The target was a DUF1857 family protein from Pseudomonadota, with the sequence: MIYVAKEVSANEGVPAGQPKLRRSDIWKGLVMKAENALPFVPGMAKCNVVSRTPNGLVRDIVFRGEDARERITFHPENKVVFVRESGNVDGFIVNEVLGSDDDLRLRFSFALQLVDAPSDSTQEREFREIMERDYVKAVEATLGAIRKMVADPQYAKQRETVP

The starting design was a minibinder of 87 residues: MSSDLKEFLELAKELAPKFPKRHERVADQMIEDIKEADENGDEERKKLLIMLLFHYIKVDFPEYYEKAGLDEKDLEKLERLAKKLLQ

Computed backbone of the complex, before any changes:
Amino acid sequence: MIYVAKEVSANEGVPAGQPKLRRSDIWKGLVMKAENALPFVPGMAKCNVVSRTPNGLVRDIVFRGEDARERITFHPENKVVFVRESGNVDGFIVNEVLGSDDDLRLRFSFALQLVDAPSDSTQEREFREIMERDYVKAVEATLGAIRKMVADPQYAKQRETVP
Amino acid sequence: MSSDLKEFLELAKELAPKFPKRHERVADQMIEDIKEADENGDEERKKLLIMLLFHYIKVDFPEYYEKAGLDEKDLEKLERLAKKLLQ
Repeated sequence: MIYVAKEVSANEGVPAGQPKLRRSDIWKGLVMKAENALPFVPGMAKCNVVSRTPNGLVRDIVFRGEDARERITFHPENKVVFVRESGNVDGFIVNEVLGSDDDLRLRFSFALQLVDAPSDSTQEREFREIMERDYVKAVEATLGAIRKMVADPQYAKQRETVP
Repeated sequence: MSSDLKEFLELAKELAPKFPKRHERVADQMIEDIKEADENGDEERKKLLIMLLFHYIKVDFPEYYEKAGLDEKDLEKLERLAKKLLQ
């Protein structure tokens, strides 16, 4: 089984003059990624929502040529959990909003296993390398998309009217 | 193995069969990997896996919790143990 966690500060190292991210801004970005992962996840070729519930959704994906179904649970402004329900990979992914307004952090983590390969196999080691690389890119893409959204004047106007 | 870790893993092992079989298998493998990390003295890996197993058991599927007859006391206990272990 492979395990990864990547944590980044939401507001550390942001150039002067750029707006600070709020918890609600990060949350909107996490929901956007859950509904359409294509702009965020390297190797994602399809991402289709097939059903919705009050607290989540089910999506069908094609990731690196493999079909899978994921059940997604929303915990508003806290985390999104993605559970693999079909395909050649079992386990789950968690996207978390951590800290207070003064120390907001985004953490992406997972526990995944190949259905058809044993632990410590060559196949599992190759899978770990791909997933670790792609996970860093997904975290960076997600944070970049959130910052781009917050910088949009229409969004900034809407943000001023929310208490 | 500390008593808090033993209690956390025993509780997780009791709760895992209440989930669908593919999820139970994931939880069982995580329990074994936590034991291995503890045996090897790999504290960073042990804490990561405890955090991930806690997320998997407590927060994944509210409907699974209801259908499985999970007791809120068990989930509260799991949370207290996880917080102590992750300090």

Nothing was measured in a laboratory: every structure and effect described here was computed. The site lay mainly on the target's strands, where the aromatic Y3 and F92 and the aliphatic V83, V94 and A111 offered nonpolar surface. Charge came from the target's R71, K79 and E96 on the strands and its E85 and D90 in a loop. The binder met this site with its second and third helices. Each variant carried one mutation and was compared with the current lead, initially the starting design.

The first mutation, L to M at position 52, seemed to leave predicted affinity where it was. In the third helix, L52 had rested against the target's Y3, F92, S109 and F110. Methionine, similarly large and nonpolar, exchanged Y3 for A111 and held the rest. Leucine was retained.

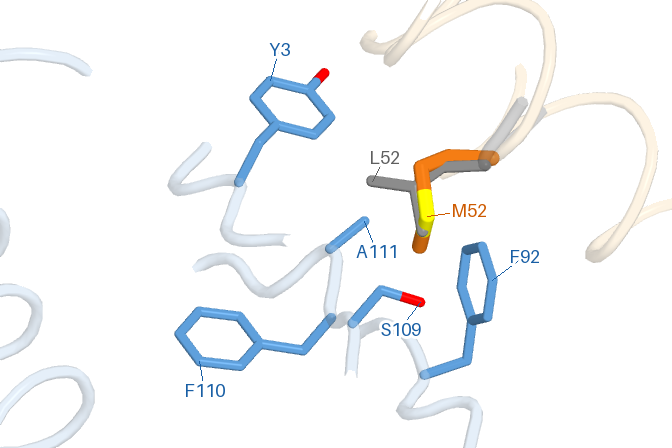
L to M at position 52, with the old side chain in gray, the new one in orange and the target's Y3, F92, S109, F110 and A111 in blue. In every panel, a dashed line is a polar contact in that particular model; the text goes by what most predictions agree on, which may be fewer bonds.

Applied to this binder, R to F at position 45 was predicted to be neutral for binding. Both side chains leaned on the target's Y3 from the third helix, which suggested that this contact did not need a positive charge. The lead was unchanged.

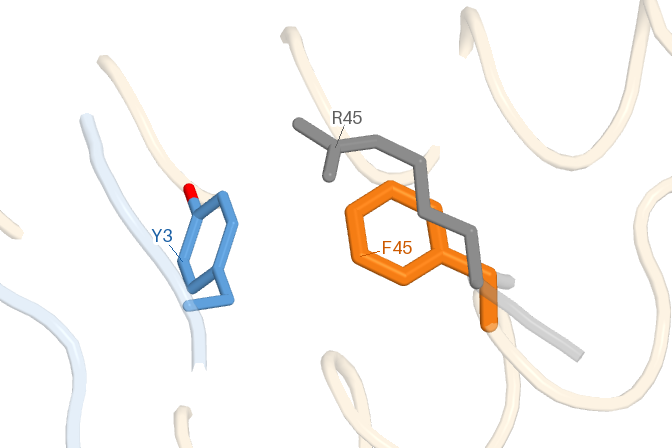
R to F at position 45, beside the target's Y3.

In terms of predicted binding, L to S at position 52 made the binder inferior to the current lead. Of leucine's partners on the target, serine reached only F92, and faintly. Since methionine had been tolerated, the position appeared to need a nonpolar side chain large enough to meet the strands.

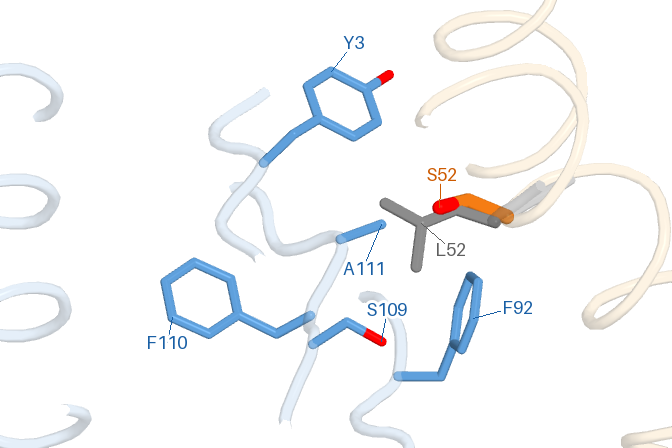
L to S at position 52, with the target's Y3, F92, S109, F110 and A111.

With R to Y at position 45, the modelled interaction kept the strength of the current lead. Tyrosine lay against the target's Y3, as arginine and phenylalanine had. An aromatic ring again offered no evident advantage, and arginine stayed.

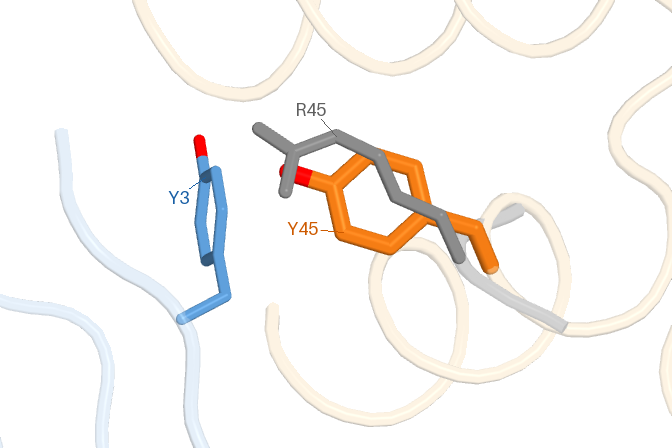
R to Y at position 45, next to the target's Y3.

The variant with V to K at position 26, set against the current lead, was predicted to be a weaker binder. From the second helix, valine had touched the target's M1, D90, G91 and F92. Lysine formed a salt bridge with D90 but gave up F92. The ion pair probably failed to repay the lost nonpolar contact and the cost of partly shielding a charge from water.

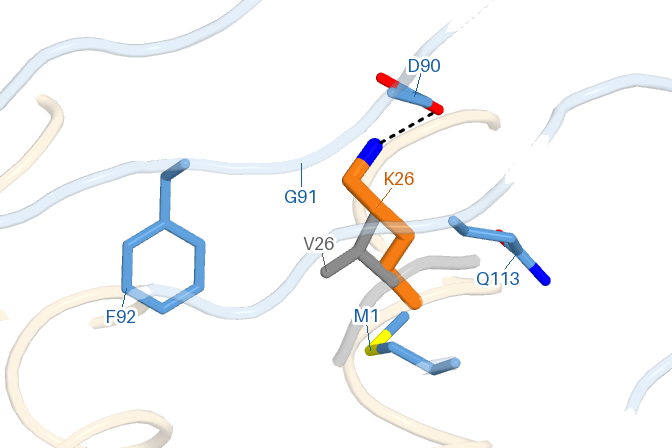
V to K at position 26, among the target's M1, D90, G91 and F92.

On the next prediction, L to R at position 48 made binding weaker. This third-helix leucine had only grazed the target's Y3 and A5, and arginine did no more than brush those residues and V4. Elsewhere, the binder's F61 parted from the target's R71. A charge may have been ill suited to these largely nonpolar neighbors, though such faint contacts left the cause uncertain.

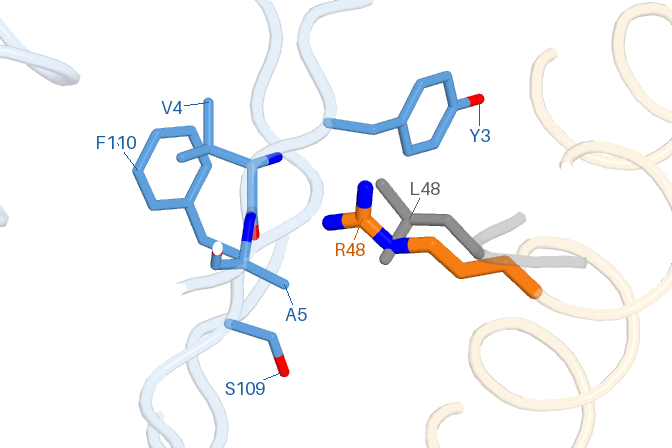
L to R at position 48, near the target's Y3, V4 and A5.

It seemed that D to E at position 60 left computed affinity unchanged. The longer side chain reached from the third helix to pair with the target's R71 and touch V83. However, the binder's F61 lost its contacts with those same residues, and a backbone hydrogen bond to the target's T73 disappeared. Gains and losses plausibly cancelled, and aspartate was kept.

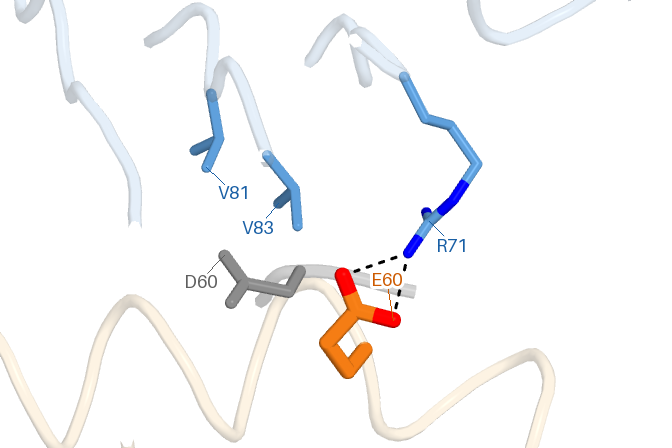
D to E at position 60, with the target's R71, V81 and V83.

Introduced into the third helix, L to I at position 49 was predicted to benefit binding. Both isomers sat against the target's Y3, and the only added contact was a hydrogen bond from the binder's R22 to the backbone of the target's V89. The different branching may have adjusted how the helices settled, but the local contacts did not explain the gain. This variant became the current lead.

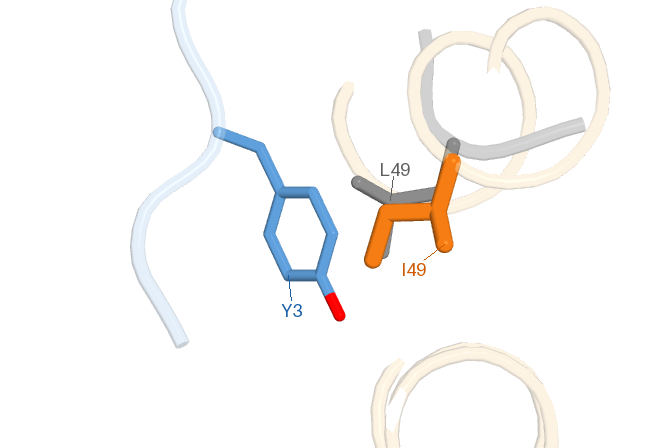
L to I at position 49, beside the target's Y3.

For binding the target, P to E at position 62 made the design superior to the current lead in the prediction. Proline had scarcely reached the target's N55, whereas glutamate formed a hydrogen bond with its H75. The binder's H23 and V59 also gained contact with the target's V83 and T73, respectively, while its D60 lost the backbone bond to T73. Either the new bond or the removal of proline, which constrains a helical backbone, could have been responsible. E62 was carried forward with I49.

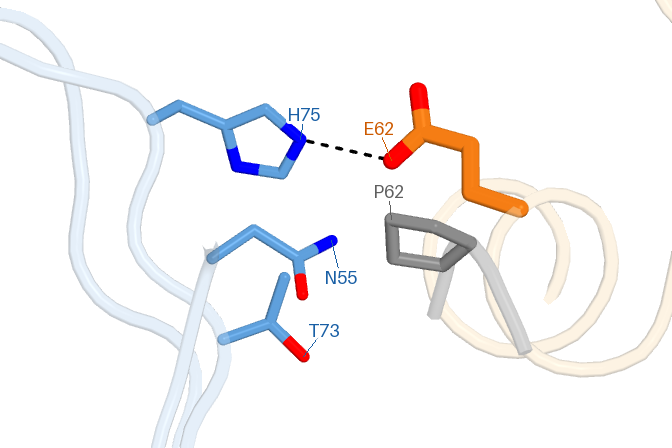
P to E at position 62, with the target's N55, T73 and H75.

With D to L at position 33, the modelled interaction lost a great deal of strength against the current lead. Aspartate in the second helix had both touched the target's Y3 and hydrogen-bonded to it. Leucine touched Y3 and M1 but could not make that bond. Although the binder's R45 now bonded to Y3, its R22 lost backbone bonds to the target's S86 and V89, and its V26 drew away from F92. The aspartate's bond may therefore have helped to seat the whole helix.

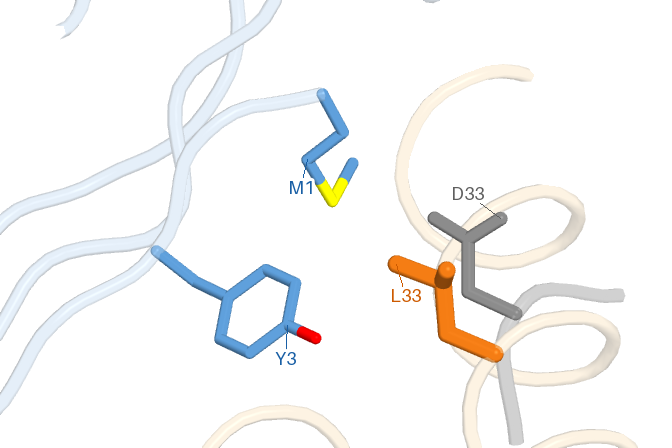
D to L at position 33, near the target's M1 and Y3.

Set against the current lead, the variant with R to V at position 45 was computed to be an equivalent binder. The short valine made no lasting contact with the target, and the binder's L52 also slipped off the target's Y3. Arginine remained, but its own contact with Y3 appeared dispensable.

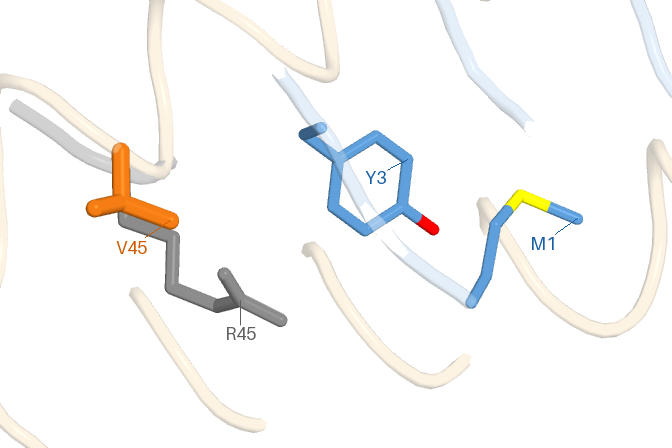
R to V at position 45, with the target's M1 and Y3.

According to the prediction, D to W at position 33 made binding far weaker. Tryptophan spread over the target's M1, Y3 and A111 without reproducing the hydrogen bond to Y3. The binder's V26 and M30 lost touch with M1, and its H23 with the target's V83. Together with the leucine variant, this implied that added nonpolar bulk was no substitute for a small hydrogen-bond acceptor here.

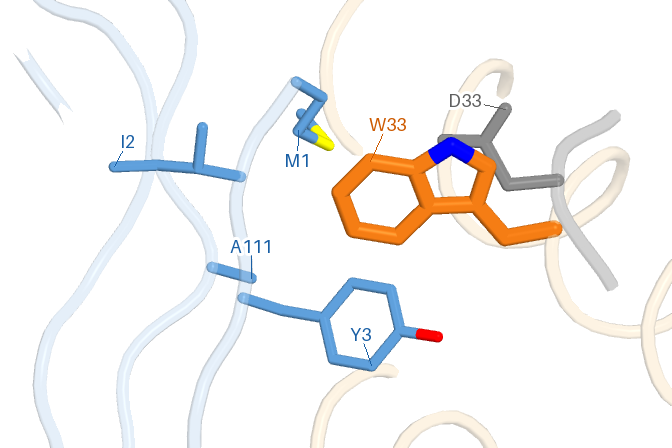
D to W at position 33, among the target's M1, I2, Y3 and A111.

The mutation E to V at position 62 appeared to leave predicted affinity where it was. Valine gave up the hydrogen bond to the target's H75 and found no stable partner. The earlier gain at this position thus probably owed more to removing proline than to forming that bond. Glutamate stayed in the lead.

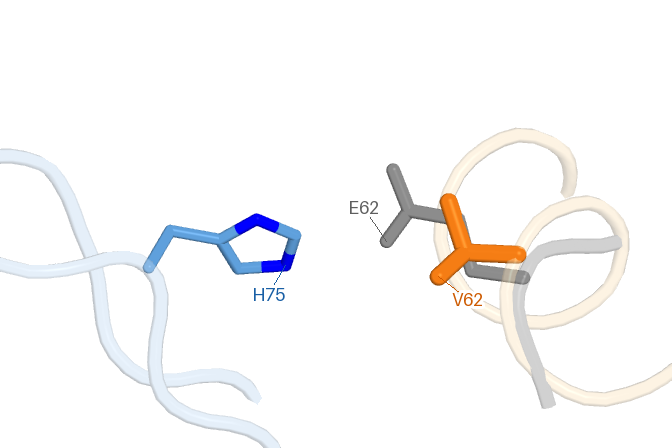
E to V at position 62, beside the target's H75.

Applied to the current lead, K to E at position 58 was predicted to be beneficial for binding. The third-helix lysine had made only glancing contact with the target's H75 and the like-charged K79. Glutamate settled against H75 and formed a salt bridge with K79, presumably turning a repulsion into an attraction. E58 joined I49 and E62 in the lead.

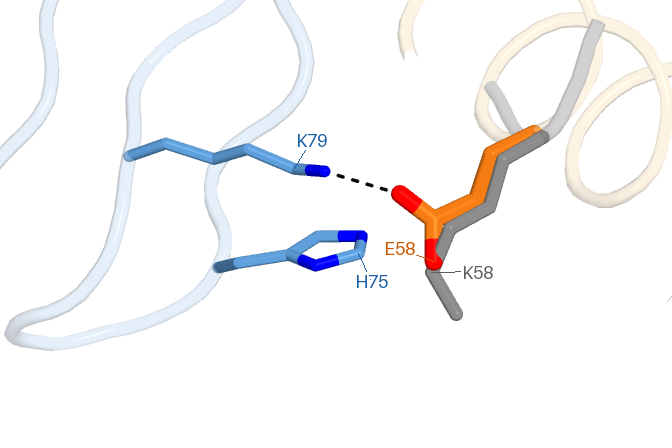
K to E at position 58, facing the target's H75 and K79.

In terms of expected binding, E to F at position 63 left the binder on par with the current lead. Phenylalanine, on the third helix, still lay against the target's R71 but could not keep glutamate's salt bridge. The binder's D60 paired with R71 instead, which may have covered the loss. The mutation was not kept.

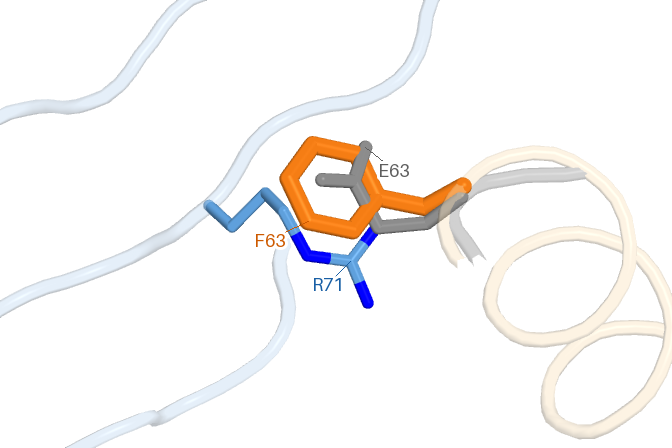
E to F at position 63, next to the target's R71.

The computed interaction of the variant with M to R at position 51 matched the current lead in strength. Methionine in the third helix had only skimmed the target's E96, R107 and S109. Arginine formed a salt bridge with E96 but also pressed against the positive R107, so attraction and repulsion may have balanced. Methionine was retained.

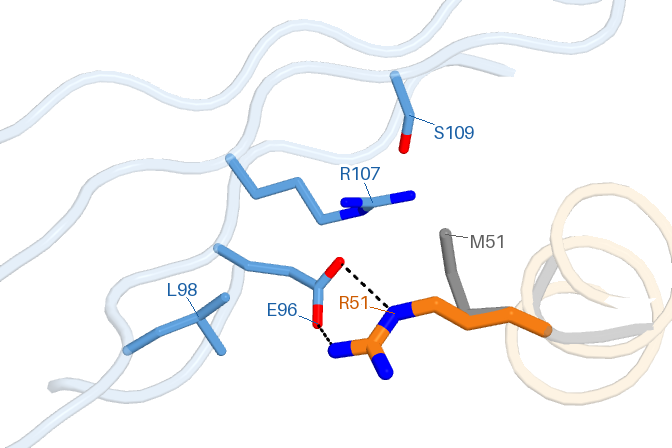
M to R at position 51, with the target's E96, L98, R107 and S109.

Compared with the current lead, the variant with E to D at position 58 was predicted to be a weaker binder. Aspartate preserved the salt bridge with the target's K79 but no longer rested on H75. The binder's E62 and H23 also lost their hydrogen bonds to the target's H75 and E85, respectively. Negative charge alone was apparently insufficient, and glutamate's extra reach seemed to matter.

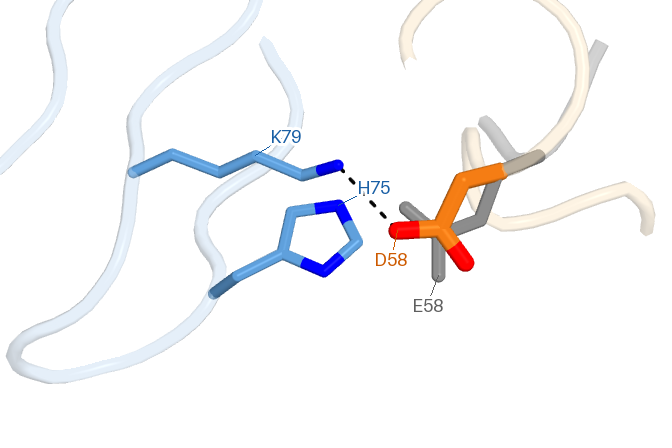
E to D at position 58, with the target's H75 and K79.

The best design overall combined L to I at position 49, P to E at position 62 and K to E at position 58. It was predicted to bind far better than the starting design, and its interface was modelled with confidence.

Its sequence was: MSSDLKEFLELAKELAPKFPKRHERVADQMIEDIKEADENGDEERKKLIIMLLFHYIEVDFEEYYEKAGLDEKDLEKLERLAKKLLQ

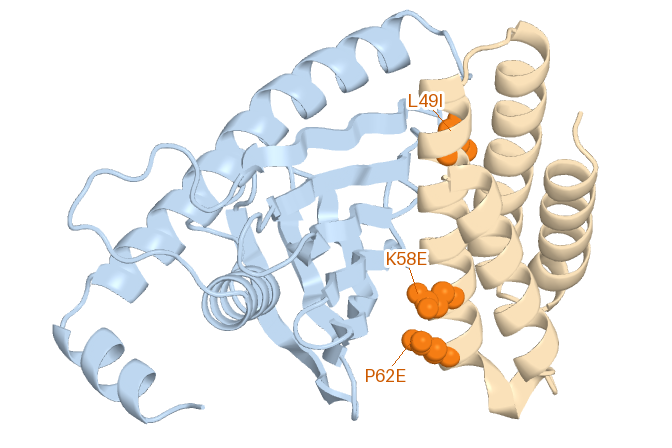
The whole final complex, with the target in pale blue, the binder in pale orange and the side chains that differ from the start as orange spheres.

The predictions favored a binder that covered the target's Y3 and F92 with nonpolar side chains, here V26, M30, I49, L52 and Y56. Position 52 accepted leucine or methionine, and position 49 did better with isoleucine than leucine. Beside this patch, the binder's D33, hydrogen-bonded to the target's Y3, was the most sensitive residue tested. Toward the target's H75 and K79, the preference was for an acid of glutamate's length at position 58, and for glutamate or valine over proline at 62. The binder's R22, H23 and R25 engaged the target's loop from E85 to D90, and its H55 bonded to K79 and E96, although these positions, like 30 and 56, were never varied.

Binder positions 45, 51, 60 and 63 tolerated the replacements tried, and a new salt bridge did not by itself ensure a predicted gain. What the predictions disfavored was a small polar residue at 52, a long positive side chain at 26 or 48, lysine or a shortened acid at 58, proline at 62 and, above all, a bulky nonpolar group in place of the aspartate at 33.